The target is a SnoaL-like polyketide cyclase from Actinomycetes.

Target sequence: MTLVVDPETFSREWFAAWNAHDIEAVLAADALTRNPDLRFEPVGTYVGARALVLNYRNHKGGLVNEVLIFDGDHIVEGHGTYL

Starting minibinder: SFPYVLVLVVNGHRIELRAPTLLAAMIIYHVIRRFLERYPAGAEVRVEMDRTPDGDLRVRAEVRHNGELTILTITIDLGDDPDEINYSYRVERR

In silico complex, binder last:
């Protein structure tokens, strides 16, 4: 079984959503305004049979692997793990 | 304490949650928004938050739509560093 989503497009959209800070919440939106550096920098995208691994650097420079497991075009399991 | 109030509105579903850190709030927001985007306003949505016996933060979102129950479970290991959060989530169908 092969991955049906395009890895580069998915990665680009994933980080765009994270970095948009479009949360509709008074206190959370205010906190994000005071913390504009809470943004993730993509480092690499790795493709498995039914999986993507998004390697990125968080806002403090730490490295993270986001492991996404797919059934078709749907994520059915995910893991955010600090390295 | 959970000082970060998260309110998200996705396809007419309004969810309010409280999180202990900003990063935890962002994780919950991102995962739940992506999960709920697949469901119309007419779907039944219930979201609950509690703690596991091991102290992890757990968020469970249940959606009933067209006779099908789909459950998202997010588990967040809060640890001591608010900027270094390990988490996982899983989607299950009836």
């Amino acid at each position: 079984m092969t991955l049906v989503v395009d890895p580069e497009t998915f990665s680009r959209e994933w980080f765009a959503a994270w970095n948009a800070h479009d949360i509709e919440a008074v206190l959370a939106a205010d906190a994000l305004t005071r913390n504009p550096d809470l943004r993730f920098e993509p480092v690499g995208t790795y493709v498995g049979a039914r999986a993507l691994v998004l390697n990125y650097r968080n806002h403090k420079g730490g490295l993270v692997n986001e492991v996404l497991i797919f059934d078709g075009d749907h994520i059915v399991e995910g893991h955010g793990t600090y390295l | 304490s959970f000082p970060y109030v998260l309110v998200l509105v996705v396809n007419g579903h309004r969810i309010e949650l409280r999180a202990p850190t900003l990063l935890a709030a962002m994780i919950i927001y991102h995962v739940i928004r992506r999960f709920l985007e697949r469901y119309p306003a007419g779907a039944e949505v219930r979201v609950e938050m509690d703690r596991t016996p091991d102290g992890d933060l757990r968020v469970r979102a249940e959606v009933r739509h067209n006779g099908e129950l789909t459950i998202l479970t997010i588990t967040i290991d809060l640890g001591d560093d608010p900027d270094e959060i390990n988490y996982s989530y899983r989607v299950e169908r009836r």

Every structure and effect described here comes from computational prediction of the interface, not from measurement.

The first mutant combines H30M and Y89W. Binder His30 touches target Trp14 and hydrogen-bonds to Trp18, while binder Tyr89 lies against target Ile75, Glu77 and Gly78. Predicted binding is reduced, so the starting sequence stays as the working design. The model cannot place this mutant reliably, and either edit could be responsible.

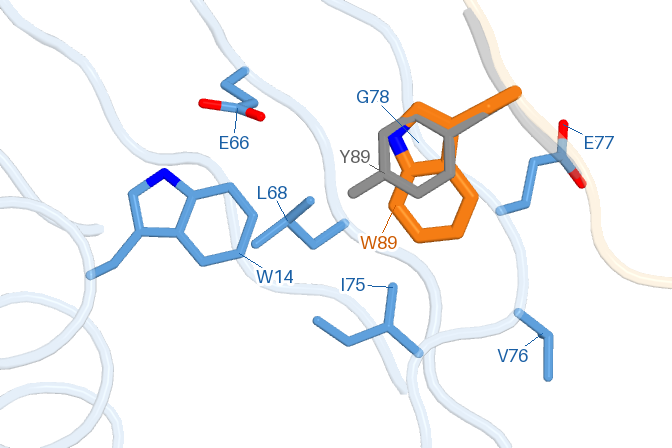
Y89W near target Ile75, Glu77 and Gly78, with the old side chain gray, the new one orange and target residues blue. Here and below, any dashes link polar atoms that lie close in one sampled model; only those that persist from model to model count as bonds in the text.

H30W and Y89N enlarge that same helix residue and shrink the strand residue. The pair ranks worse. Binder Trp30 touches target Ala17 and Trp18 without the hydrogen bond. Binder Asn89 keeps its backbone pairing with target Gly78 but loses Ile75 and Glu77, suggesting that the ring adds useful packing.

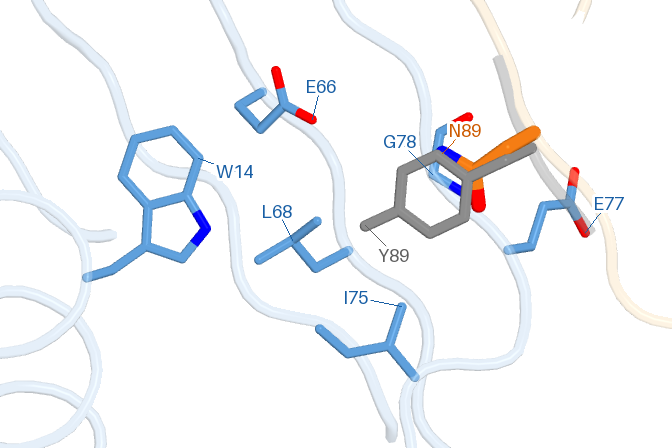
Y89N beside target Ile75, Glu77 and Gly78.

V7A and L8K alter two first-strand residues that only graze the target around Glu24. Predicted binding is unchanged, and neither is kept. Binder Lys8 forms a salt bridge with target Glu24, perhaps too exposed to water to add much.

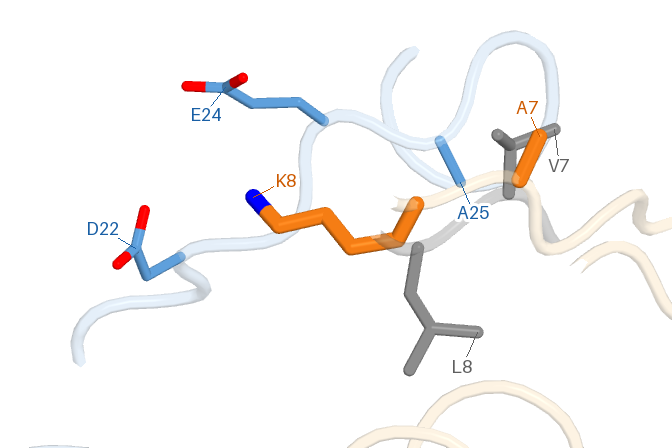
V7A and L8K near target Asp22, Glu24 and Ala25.

Next come V7M, E84L, N86E and Y89I. Binder Val7 grazes target Glu24 and Ala25, binder Glu84 and Asn86 contact target Tyr82, and binder Tyr89 covers the target's Ile75 patch. The set is predicted to impair binding. No dependable bound structure emerges to show which edit matters.

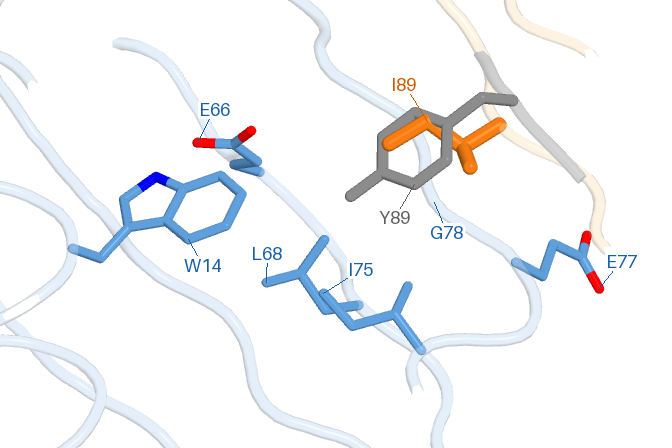
Y89I with target Leu68, Ile75 and Gly78.

H30Q, R34I and N86D change binder residues that contact target Trp14 and Trp18, Phe10 and Ile75, and the Tyr82 backbone, respectively. This is a poorer predicted binder. Binder Asp86 keeps its hydrogen bond, but Gln30 now bonds to the target's Trp14 backbone instead of Trp18, and binder Ile34 packs against Trp14 too. The rearranged helix contacts may account for the cost.

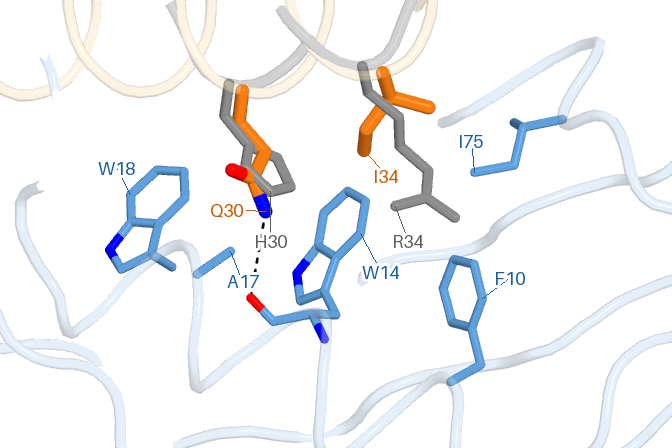
H30Q and R34I among target Phe10, Trp14, Trp18 and Ile75.

L6Y, L22I and Y89T involve binder Leu6, which brushes target Ile23 and Ala25, binder Leu22, which nestles among target Ala31, Leu32, Asn35 and Leu38, and again the tyrosine over target Ile75. The mutant ranks worse. Its placement is uncertain, though losing the tyrosine is a plausible contributor.

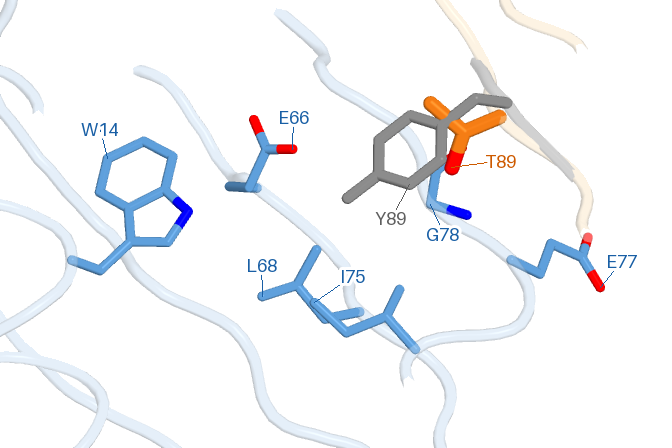
Y89T facing target Ile75, Glu77 and Gly78.

Another mutant joins Y89W, at the target's Ile75 patch, to I27A and E84R, whose original residues rest on target Trp18 and Tyr82. It is predicted to destabilize the complex. Binder Arg84 still reaches target Tyr82, but binder Ala27 hardly meets Trp18. Binder Trp89 adds target Val76, while binder Tyr87 stops packing against target Glu66. Thinner helix packing or crowding by tryptophan could explain it.

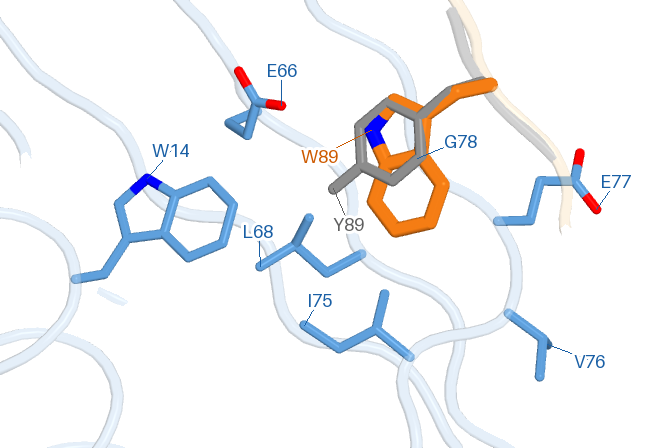
Y89W along target Ile75 to Gly78, with Glu66 nearby.

L6M, N86L and Y87N replace the binder's lightly engaged Leu6, its hydrogen bond partner for target Tyr82, and a tyrosine that packs against target Gly80 and hydrogen-bonds to Glu66. Predicted binding is greatly reduced. With no reliable structure, I can only infer that stripping two adjacent interface side chains is costly.

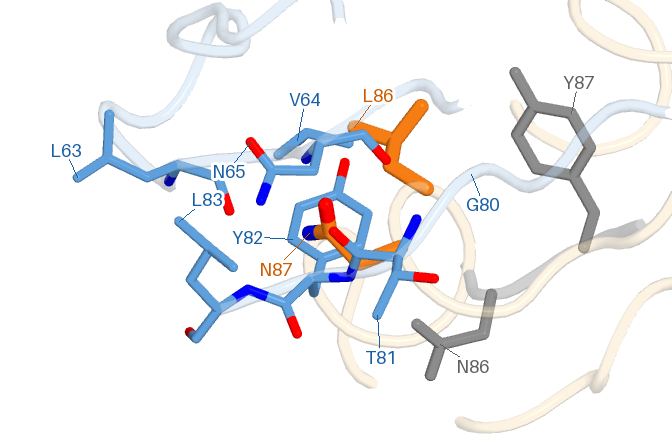
Y87N and N86L, laid onto the working design's pose, near target Gly80, Thr81 and Tyr82.

I85L and V91I sit at either end of the binder's last strand. Ile85 skims target Gly80 and Tyr82, and binder Val91 pairs with the backbone of target Val76 and packs against it. Predicted binding is improved, and both edits enter the working design. Both positions keep their partners, while binder Asp83 loses a hydrogen bond to target His59. A subtly better hydrophobic fit is possible, but the contacts do not show it.

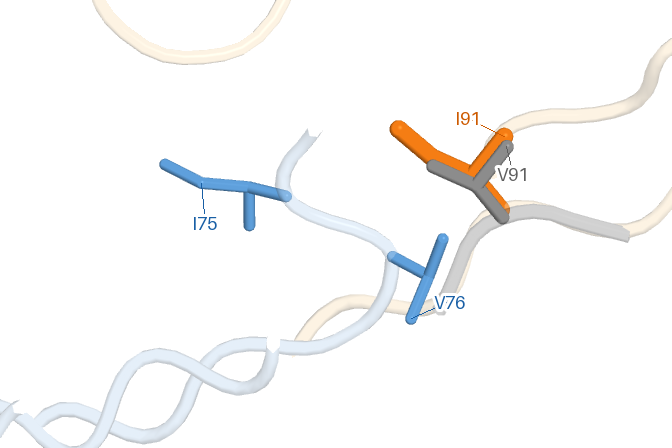
V91I next to target Ile75 and Val76.

M26W and I27Y put aromatics on the binder helix, where both old residues touch target Trp18 and the methionine also reaches Leu38. The result ranks worse than the new working design. Binder Trp26 adds target His21, Leu32 and Phe40, and binder Tyr27 hydrogen-bonds to target Tyr56. However, binder Val7 switches backbone partners from target Glu24 to Val26, so the extra bulk may shift how the binder sits.

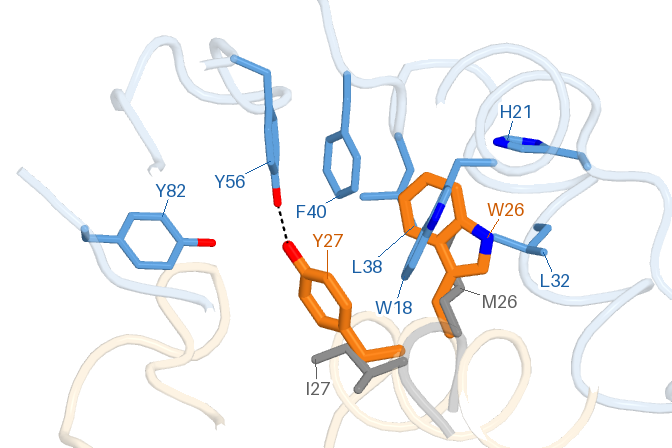
M26W and I27Y among target Trp18, His21, Leu38, Phe40 and Tyr56.

I27V and H30L change two binder residues resting on target Trp18, with the histidine now also touching target Ala17. This is a much poorer predicted binder. Both replacements still meet Trp18, but the Ala17 contact goes, as does binder Val7's backbone bond to target Glu24. These modest changes do not fully explain so large a drop.

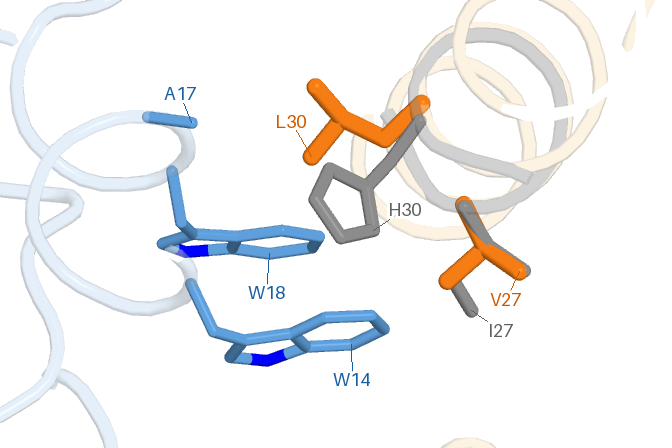
H30L and I27V against target Trp14, Ala17 and Trp18.

Y29F and D83L each remove a polar group. Binder Tyr29 hydrogen-bonds to target Asp22 and leans on Ile23, while binder Asp83 touches target His59 and forms a salt bridge with Lys60. The pair is predicted to destabilize the complex severely. It cannot be placed with confidence, but neither new side chain could make those polar interactions, which may be the cause.

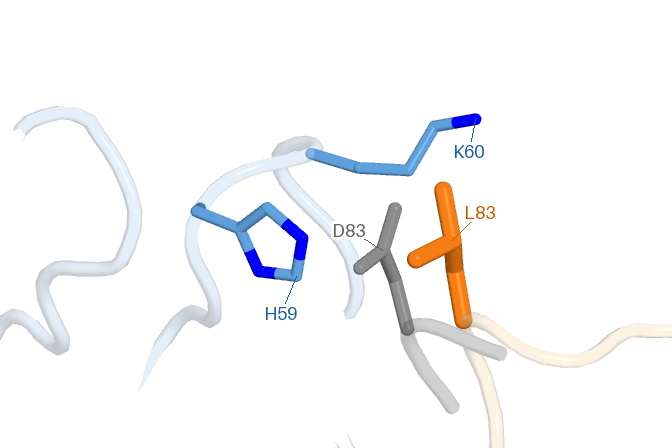
D83L beside target His59 and Lys60.

V5W, L6R, V7M and Y29I rework the binder strand running along the target's Glu24 to Ala28 stretch, plus the tyrosine at target Asp22 and Ile23. Predicted binding is reduced. Binder Trp5 and Met7 make no lasting contact, Arg6 only brushes target Val26 and Leu27, and binder Ile29 moves to target His21. The strand appears to peel away.

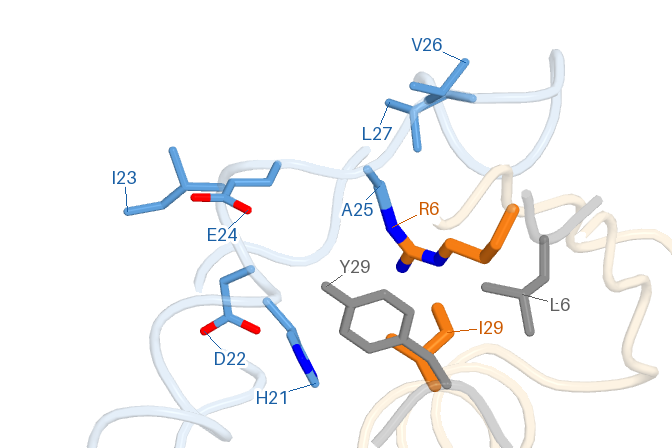
Y29I and L6R along target His21 to Leu27.

H30I and I91M change the binder's contact with target Ala17 and Trp18 and its contact with target Val76. The mutant ranks about the same and is not adopted. Binder Ile30 covers target Trp14, Ala17 and Trp18, and binder Met91 keeps both packing and backbone pairing. Suitable nonpolar packing can apparently stand in for histidine, unless the two edits offset each other.

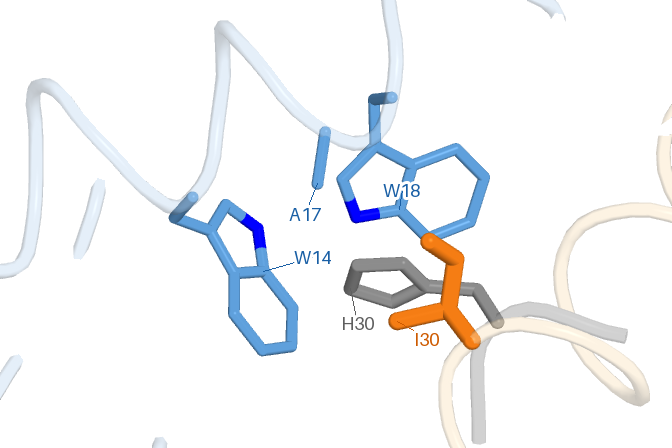
H30I facing target Trp14, Ala17 and Trp18.

H30Q and N86Y replace that same histidine on target Ala17 and Trp18 and the asparagine bonded to the target's Tyr82 backbone. Together they are predicted to impair binding. Binder Gln30 keeps its packing and bonds to the target's Ala17 backbone. Binder Tyr86 only packs against target Tyr82, whose bond to the binder backbone shifts from Asp83 to Leu85, hinting at a disturbed loop.

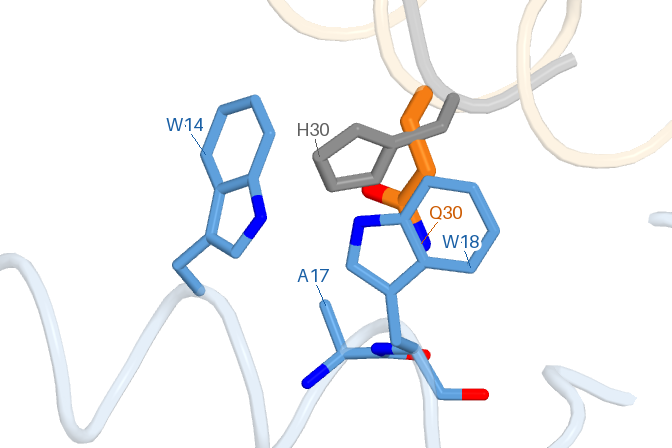
H30Q with target Trp14, Ala17 and Trp18.

I32L, R34G, N66G and I71V come as a set. Of the old binder residues, only Arg34 approaches the target, brushing Phe10 and Ile75. This is a better predicted binder, and all four edits are carried forward. None of the new residues holds a target contact, but binder Arg38 gains a hydrogen bond to the target's Ile75 backbone, and binder Glu84 meets target Lys60. Removing Arg34 may give its neighbor room, though no edit is tested alone.

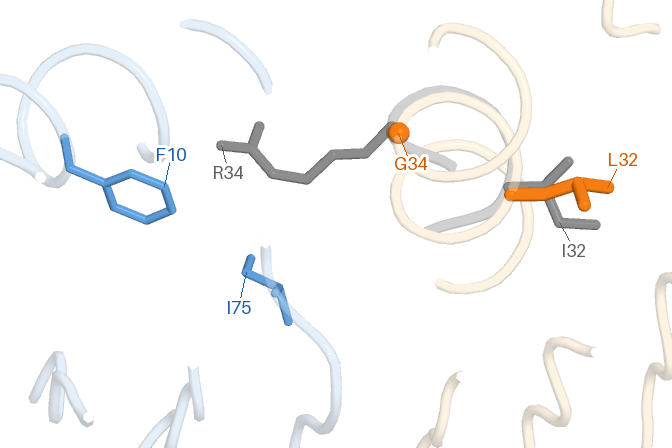
R34G and I32L with target Phe10 and Ile75.

V9P, M49Q and R94Q change three binder residues without persistent target contacts. They are predicted to stabilize the complex and join the working design. The new residues also stay off the target, yet binder Leu6 now packs against target Leu27, and binder Leu8 and Tyr29 against target Val26, while the Glu84 contact with target Lys60 lapses. Proline restricts the backbone and might settle the first strand, but the glutamines could contribute too.

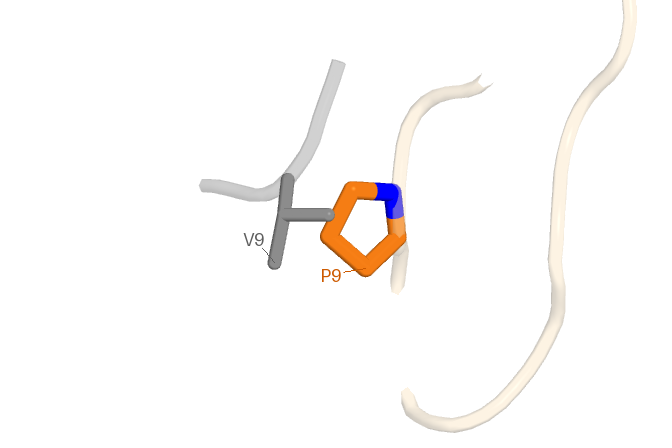
V9P, with no target residue close enough to be drawn.

Y29F and Y87S edit two binder tyrosines, the first lying against target Asp22, Ile23 and Val26, the second against target Glu66 and Gly80. The mutant ranks far worse. Binder Ser87 keeps the backbone pairing with target Gly80 but loses the packing and the Glu66 hydrogen bond. Binder Phe29 retains only target Ile23, and the first strand loses contacts with target Val26 and Leu27. Both sides of the interface seem to loosen.

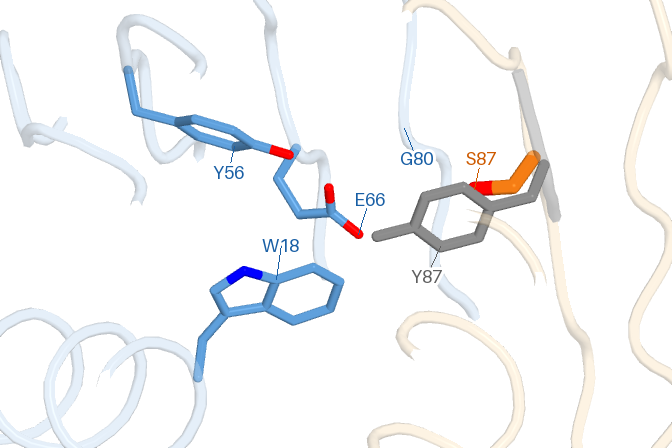
Y87S among target Trp18, Tyr56, Glu66 and Gly80.

The best design overall carries V9P, I32L, R34G, M49Q, N66G, I71V, I85L, V91I and R94Q. It ranks far better than the start, with a confidently predicted interface.

Final sequence: SFPYVLVLPVNGHRIELRAPTLLAAMIIYHVLRGFLERYPAGAEVRVEQDRTPDGDLRVRAEVRHGGELTVLTITIDLGDDPDELNYSYRIERQ

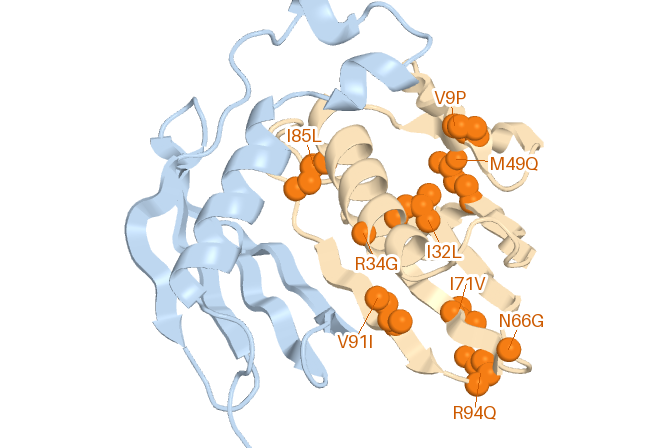
The final complex, with the target pale blue, the binder pale orange and side chains that differ from the start as orange spheres.

The predictions favor a binder that pairs backbones with the target on two sides and packs a helix against it. Binder residues 87, 89 and 91 pair with target Gly80, Gly78 and Val76. Tyrosine is favored at 87, where it reaches target Glu66, and at 89, while 91 suits a hydrophobic residue such as isoleucine. On the other side, binder Val5 to Leu8 follow target Val26 to Ala28 with aliphatic side chains.

In the helix, the favored set is Met26, Ile27 and His30 against target Trp18, with isoleucine apparently tolerated at 30, and binder Tyr29 against target Asp22, Ile23 and Val26. The binder loop fares best with Asp83 beside target Lys60 and binder Asn86 bonded to target Tyr82.

The predictions disfavor mutants that replace binder Tyr29, Tyr87 or Tyr89, resize positions 26 and 27, or make those polar loop residues hydrophobic, although all of this evidence comes from combined edits. Extra contacts alone do not ensure better predicted binding. The gains here come from conservative edits and changes outside the main contacts that leave these anchors in place.